Editing a minibinder against a viral tRNA-specific adenosine deaminase

Our target was a viral tRNA-specific adenosine deaminase, with this sequence: MSRVIGALDWGSMNIKPEQTSQYKWDKRFIQMAHLVKGWSKDERKVGAVIVQDRKIIGMGYNGFPSKVLDQPDRYASKDVKRGLIIHAELNAIFDVETKMLLEDATLYATRFPCNECMKALSQVRIGRIVSPPPEVDHPVWGESHKFSLLMMHESGITFTEMS

The starting binder, our first baseline, had this sequence: MRLSRLARNRGRLLRRLLRRGPDPEAARHFQMAILAEIDPEALEAYRRENGLPSAEEAERFLEERRR

In silico complex, binder last:
């Protein structure tokens, strides 16, 4: 029963990532993160799910803290919105029942995490991130993504690119 | 990919429940309800291996909390 395919030779050692169980589950969970982002009232919608042992243990979207009034005029003012918004990744972390579950978990996010979120991800020892690639040359958030890359590499967080 | 009207309604309910704090049971029901729509072929084996609810159990759980 251990044999999956009959032609187990040197050629089977060239199995492409998109044929793996990890790739298939990564696709499913990134789709779920895209569903979660649809709950955001922000024009720039972001979703995140955190997974351990193929179970979602937390999820979040970018939005105001739960007890802060979620009024449309606050989203219309860029300064107010930026002052009140919590990123999807951080909300997903807060949604996890206990900190111990976060160690070596996988974060699926619909955008590459900014440096502030990467601080939290590094501190809770997330194991892997699945998201779109960093945009290090972006005029607004390129520097943030450079710091995220530094922390990710030094923390030993692995990265799988998926949109 | 466009979800069914029922799946969208389940999403609205889960959104409301998630704002009340961590709820691992609701997260598992959300996962199973969505998995049933995007990959039903894999659903049954994964469900049994991980002790996750059936699609019907997930729908019943969510409907009871919708009120």
């Amino acid at each position: 029963m251990s044999r999956v395919i009959g032609a187990l030779d040197w050629g089977s050692m060239n199995i492409k990532p998109e044929q793996t169980s990890q790739y298939k589950w990564d696709k499913r969970f990134i789709q779920m993160a895209h569903l979660v982002k649809g709950w955001s009232k922000d024009e720039r919608k972001v979703g995140a799910v955190i997974v351990q042992d193929r179970k979602i243990i937390g999820m979040g979207y970018n939005g105001f803290p739960s007890k802060v009034l979620d009024q449309p005029d606050r989203y219309a003012s860029k300064d107010v919105k930026r002052g009140l918004i919590i990123h999807a990744e951080l909300n997903a972390i807060f949604d996890v029942e206990t900190k111990m579950l976060l160690e070596d978990a996988t974060l699926y996010a619909t955008r590459f995490p900014c440096n502030e979120c990467m601080k939290a991800l590094s501190q809770v020892r997330i194991g892997r991130i699945v998201s779109p690639p960093p945009e290090v040359d972006h005029p607004v958030w390129g520097e943030s993504h450079k710091f995220s890359l530094l922390m990710m590499h030094e923390s030993g967080i692995t990265f799988t690119e998926m949109s | 990919m466009r979800l069914s009207r029922l799946a969208r309604n389940r999403g609205r309910l889960l959104r409301r429940l998630l704002r009340r704090g961590p709820d691992p049971e609701a997260a598992r029901h959300f996962q199973m309800a969505i998995l049933a729509e995007i990959d039903p072929e894999a659903l049954e084996a994964y469900r049994r291996e991980n002790g996750l609810p059936s699609a019907e159990e997930a729908e019943r759980f969510l409907e009871e909390r919708r009120r």

Every structure and every effect on binding here was computed rather than measured, with each verdict resting on how a structure prediction model judged the interface.

The first mutant changed the binder's L to M at position 35, in helix 3, and D to H at position 39, in the following loop. The leucine had rested against target W25 and R28, and the aspartate had formed a salt bridge with that same arginine. The pair was predicted to be a setback. The model could not place the mutant with confidence, perhaps because histidine gave up the negative charge facing target R28, though either edit could have been responsible.

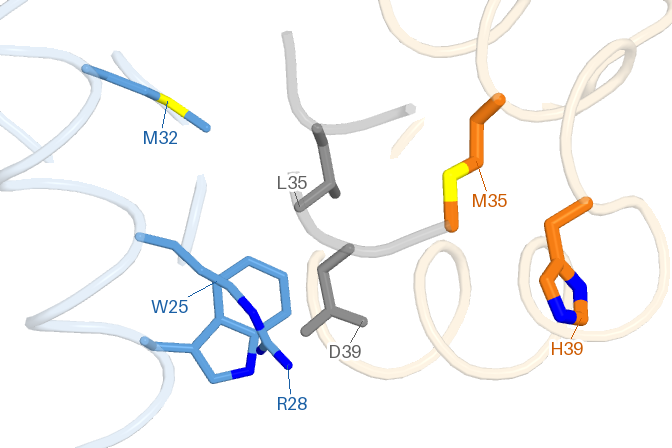
L to M at position 35 and D to H at position 39, overlaid on the earlier pose near target W25, R28 and M32, with old side chains gray, new ones orange and target residues blue. Here and below, any dashes link polar atoms that lie close in one sampled model; the discussion ignores those that don't recur across predictions.

The next edit was G to N at position 21, a loop residue that only grazed target D95. It seemed from the prediction that this left affinity lower. No reliable pose emerged, and so faint a contact explained little, although the loop may have needed glycine's flexibility.

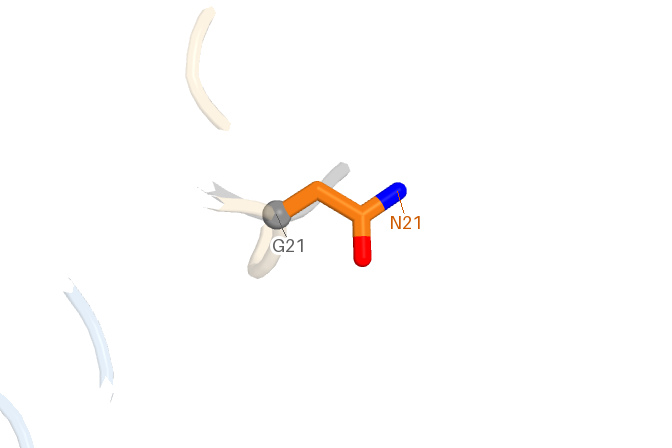
G to N at position 21, with no target residue near enough to draw.

Then came R to E at position 19, in helix 2, with Y to A at position 46, in helix 4. The arginine had hydrogen-bonded to the backbone of target S66, while the tyrosine had touched target W25 and R54 and bonded to the latter's backbone. This binder was expected to bind less avidly than the baseline. Its placement was uncertain, plausibly because neither new side chain could donate those hydrogen bonds.

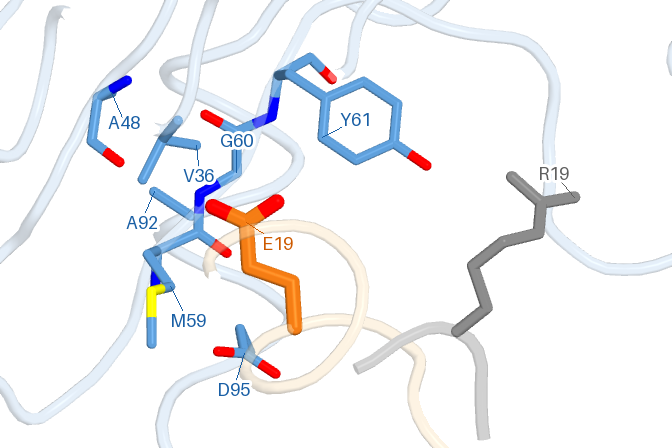
R to E at position 19, overlaid on the earlier pose, with target residues including M59, Y61 and D95.

In helix 3, P to L at position 24 replaced a proline that lay against target E97. Modeling suggested that the binder lost affinity. There was no trustworthy pose to inspect, but proline's rigidity may have helped shape the start of that helix.

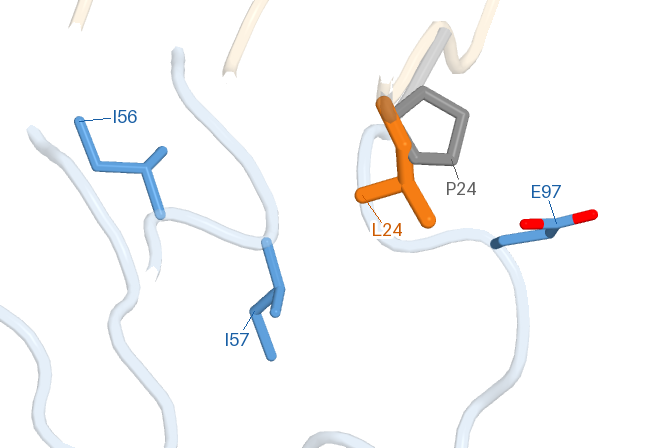
P to L at position 24, beside target I56, I57 and E97.

Another mutant combined P to R at position 24 with L to D at position 52, a loop residue that had leaned on target K55. According to the prediction, it bound worse than the baseline. The new charges might have complemented target E97 and K55, yet no convincing complex appeared. Possibly the original nonpolar contacts were worth more.

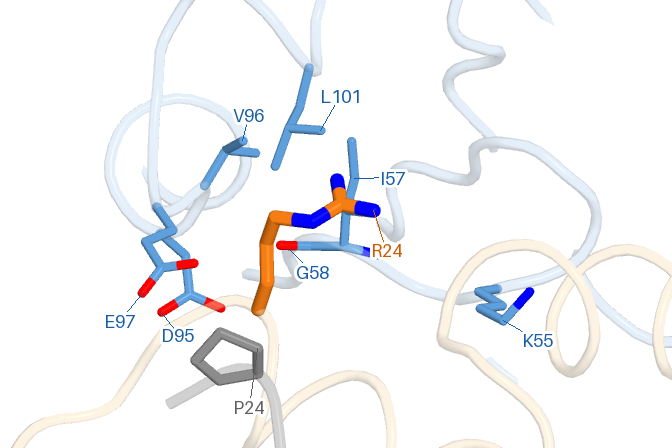
P to R at position 24, overlaid on the earlier pose, with target residues including D95, V96 and E97.

Next were R to I at position 15, in helix 2, and Q to R at position 31, in helix 3. The arginine had contacted target W39 and Y61. The glutamine had nestled against target F29, M32 and I56, hydrogen-bonding to the backbone of R54 and I56. Per the model, the pair probably impaired recognition. The pose was unresolved, but I would guess that a long, charged arginine fitted the glutamine's site poorly, and the other edit may have hurt too.

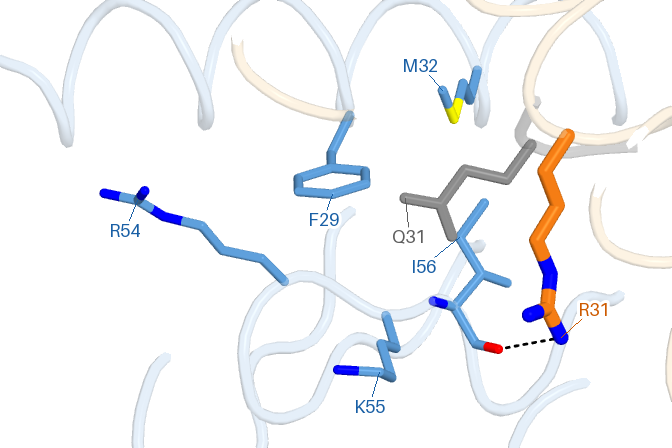
Q to R at position 31, among target F29, M32, R54, K55 and I56.

Q to R at position 31 also came paired with P to D at position 22, where the loop proline had touched target D95. This was likely a step backward in predicted binding. The model found no dependable arrangement. Besides disturbing the glutamine's bonds, the pair may have set two negative charges side by side.

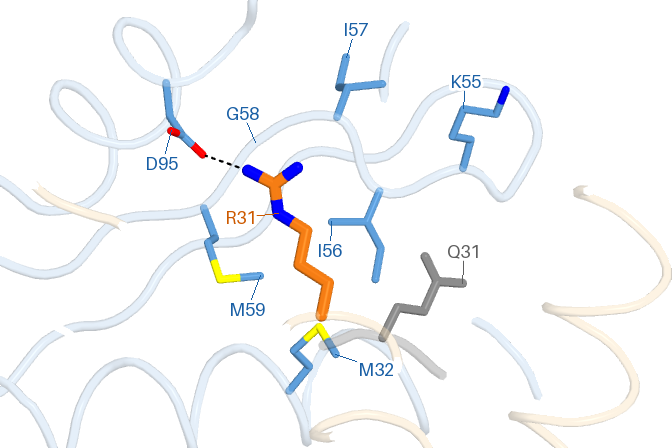
Q to R at position 31, with target residues including M32, I56 and M59.

The following mutant took Q to Y at position 31 and L to D at position 52, replacing the glutamine bonded to the target backbone and the leucine beside target K55. Computed affinity appeared to end up lower. No clear pose resulted. A bulky ring would probably struggle to reproduce the amide's hydrogen bonds, though the aspartate's share could not be separated out.

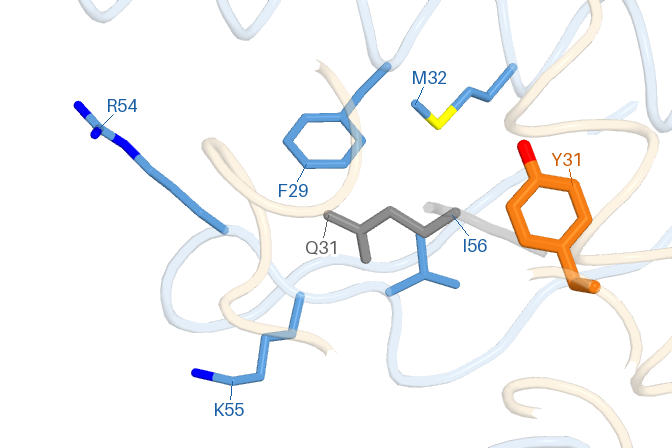
Q to Y at position 31, overlaid on the earlier pose near target F29, M32, R54, K55 and I56.

P to D at position 22 then joined Y to A at position 46, altering the residues that met target D95, W25 and R54. The expectation was that this binder would hold the target less avidly than the baseline. It could not be positioned reliably, and charge repulsion or the missing tyrosine contacts could each have contributed.

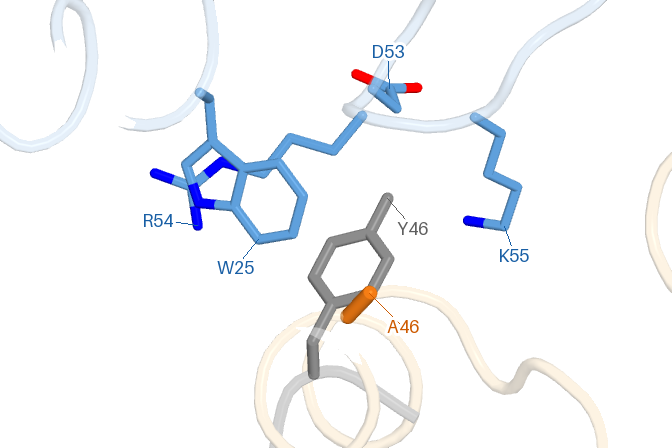
Y to A at position 46, overlaid on the earlier pose near target W25, D53, R54 and K55.

Now consider D to S at position 23 with I to V at position 34. The loop aspartate had no lasting contact, and the isoleucine, in helix 3, had sat against target M32 and L35. Modeling suggested that the binder gained affinity, and this became the baseline. Valine kept both contacts and serine brushed target D95, while binder L18 reached target Y61 and binder N50 stopped packing against target K55. Removing a negative charge near target D95 was a plausible benefit.

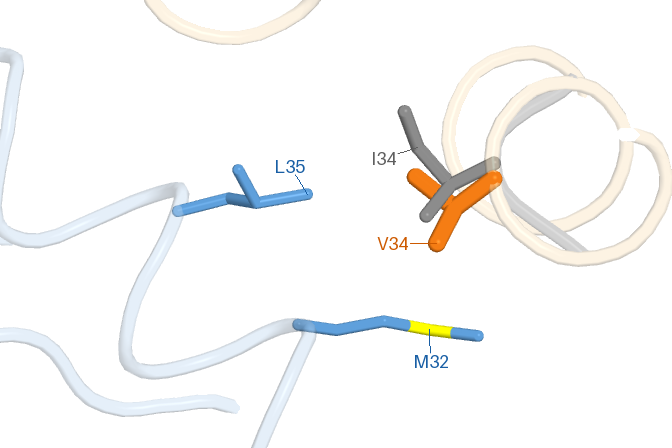
I to V at position 34, against target M32 and L35.

On that background, Y to Q at position 46 replaced the ring lying against target W25 and R54. According to the prediction, the mutant bound about as well as the baseline, and it was not kept. Glutamine preserved the contact with target W25 and the bond to the R54 backbone, and binder N50 again packed against target K55. Apparently the ring was dispensable.

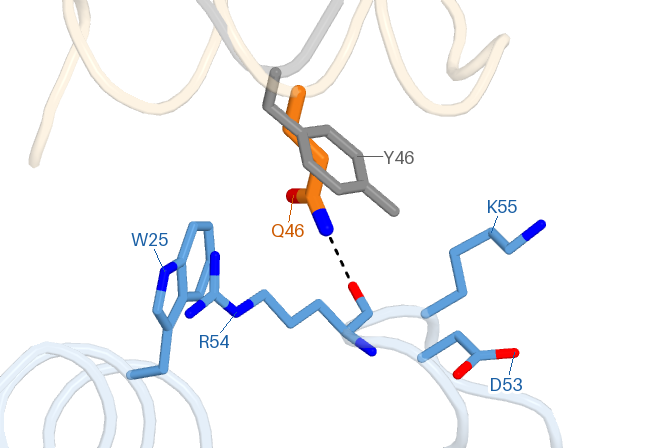
Y to Q at position 46, near target W25, D53, R54 and K55.

The next mutant paired P to L at position 24 with A to F at position 26, both in helix 3. The proline had met target E97, and the alanine had scarcely reached target M59. Per the model, recognition probably suffered. Leucine lay against target I57 instead, and phenylalanine against W39 and M59, but binder R15 lost its hold on target W39 and Y61. That rearrangement may have outweighed the added packing.

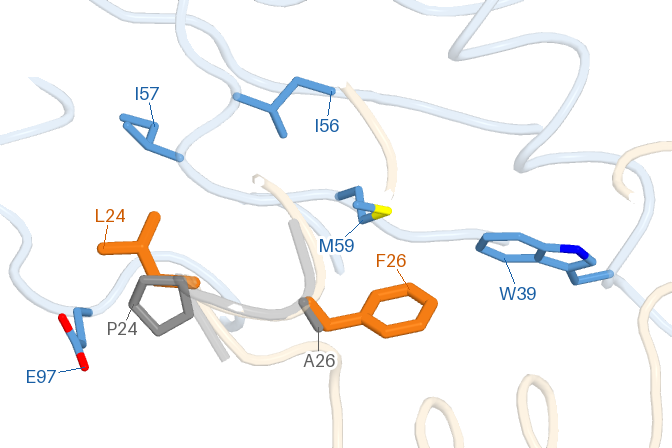
P to L at position 24 and A to F at position 26, with target W39, I56, I57, M59 and E97.

A to F at position 26 was then combined with R to Y at position 10, a loop residue without a steady partner. The pair was a likely improvement in predicted binding, and both edits were carried forward. Both rings met target W39, and the phenylalanine also met M59. The backbone of binder A7 bonded to target W39, while binder R15 and L18 ceased packing against it. Aromatic side chains seemed to suit this tryptophan, though neither edit could claim the credit alone.

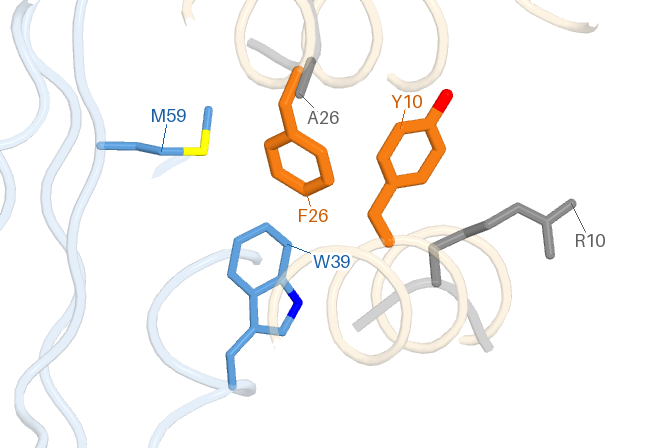
A to F at position 26 and R to Y at position 10, with target W39 and M59.

In helix 4, L to A at position 43 shortened a residue that made no consistent contact with the target. It seemed that this left modeled affinity higher, and the mutant became the baseline. Alanine made no steady contact either, so the contacts did not explain the gain.

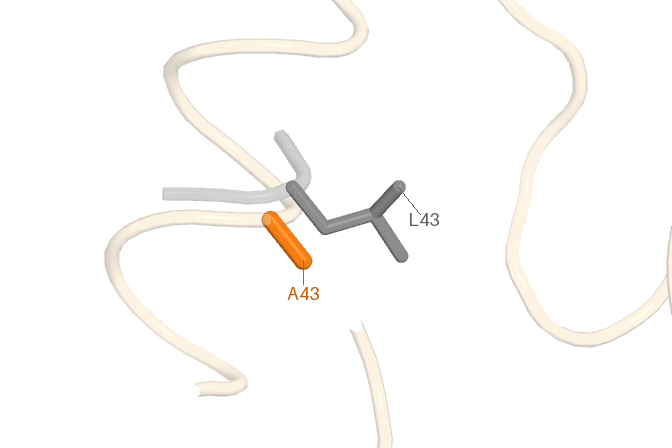
L to A at position 43, with no target residue within drawing range.

S to D at position 23 restored the original loop residue. By now, the serine was hydrogen-bonding to target D95 through both backbone and side chain. This binder was expected to bind far less avidly than the baseline. Aspartate held no stable contact, and binder F26 came away from target W39. The likely cause was exchanging a hydrogen-bond donor for a charge that target D95 repelled.

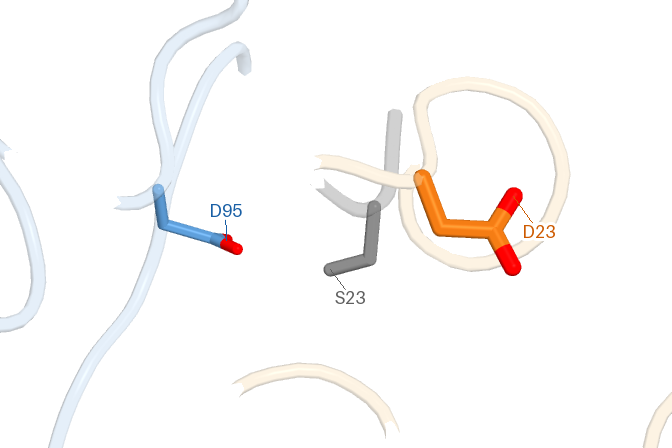
S to D at position 23, with target D95.

Then came V to L at position 34 and N to Q at position 50. The valine had touched target M32 and L35, and the asparagine, in helix 4, had packed against and hydrogen-bonded to target K55. Modeling suggested a large loss of affinity. No credible pose remained. Both edits kept the chemistry but lengthened the side chain, so one or both sites may have been sensitive to shape.

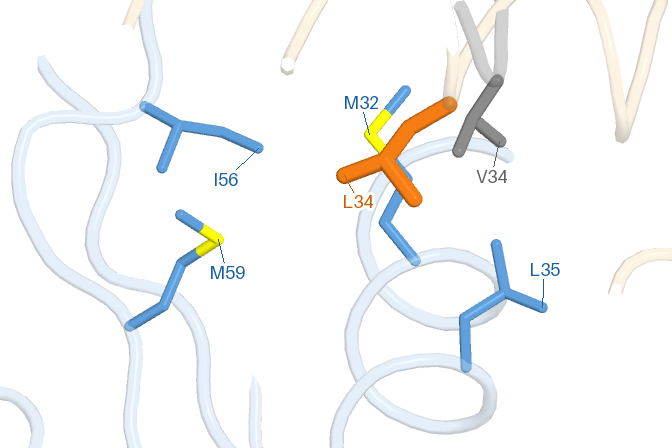
V to L at position 34, with target M32, L35, I56 and M59.

R to I at position 15 was next tried alone. In this baseline, the arginine bonded to the backbone of target F64, P65, S66 and V68 and formed a salt bridge with D70. According to the prediction, the mutant bound far worse. Isoleucine merely skimmed target Y61, and binder L14 and F30 lost contact with target Y61 and L35, respectively. A short hydrocarbon presumably had no way to grip that polar loop.

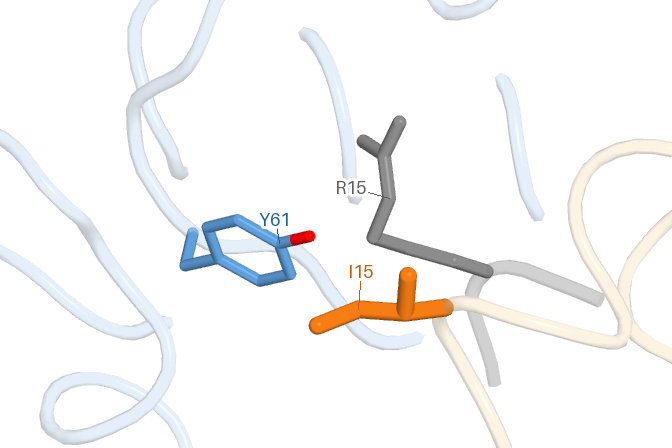
R to I at position 15 near target Y61, with the old binder overlaid on the new pose.

Y to N at position 46 put a small amide where the tyrosine had contacted target W25 and R54. Per the model, this probably enhanced recognition, and the edit joined the baseline. Asparagine still touched target W25 and bonded to the R54 backbone. Binder A42 now met target W25 and R28, and binder Q31 met target K55, although binder N50 lost its bond to that lysine. Being shorter than tyrosine or glutamine, asparagine may have let helix 4 settle closer while keeping a bond that alanine could not make.

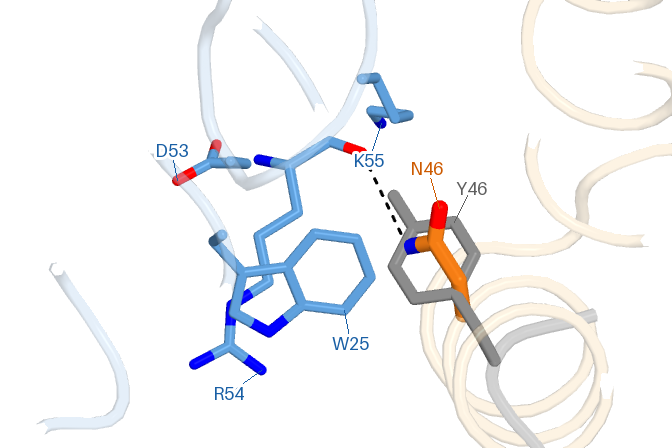
Y to N at position 46, near target W25, D53, R54 and K55.

Y to F at position 10 removed the hydroxyl from the ring resting on target W39. This was predicted to be a major setback. The ring still met that tryptophan, but binder G11 lost its backbone bond to target Y61, and binder R15 lost its bonds to target F64 and P65. New contacts with target M59 and D53 apparently did not compensate. The hydroxyl may have helped position the neighboring helix, though its own contacts did not show how.

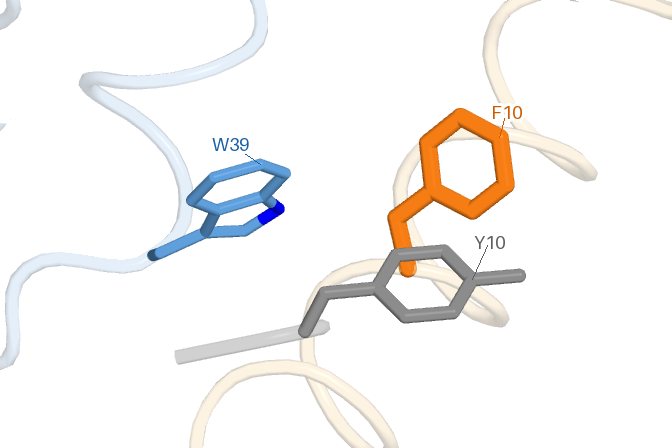
Y to F at position 10, beside target W39.

The best design overall thus carried Y10, S23, F26, V34, A43 and N46. It was predicted to bind far better than the start, with a confidently modeled interface, and this was its sequence: MRLSRLARNYGRLLRRLLRRGPSPEFARHFQMAVLAEIDPEAAEANRRENGLPSAEEAERFLEERRR

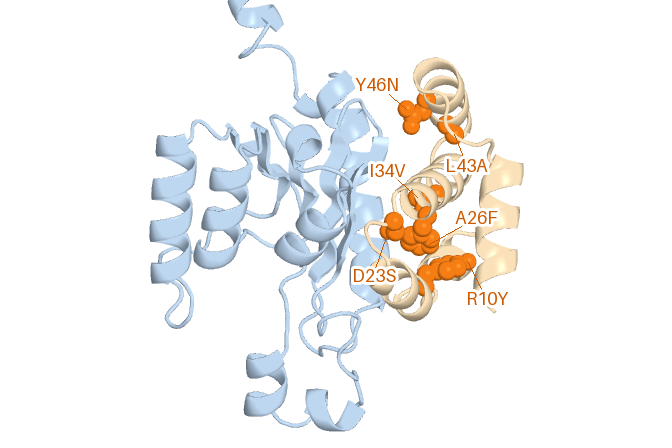
The final complex, with the target pale blue, the binder pale orange and side chains that differ from the start as orange spheres.

So what did this target want? The predictions favored nonpolar packing across target M32, L35, W39 and M59, supplied by binder F26, F30 and V34, with tyrosine rather than phenylalanine at binder position 10. Around that patch, they favored polar anchors on the binder: arginine at 15 for the target loop from F64 to D70, serine at 23 for target D95, and a short amide at 46 for the backbone of target R54. Alanine was preferred to leucine at 43, for reasons unknown.

They also favored keeping binder G21 and P24 and, on evidence from paired edits only, binder Q31 against the target backbone and binder L35 and D39 against target R28. The changes they most strongly disfavored were an acid at position 23, a hydrophobic replacement for the arginine at 15, removal of the hydroxyl at 10, and lengthening positions 34 and 50 together.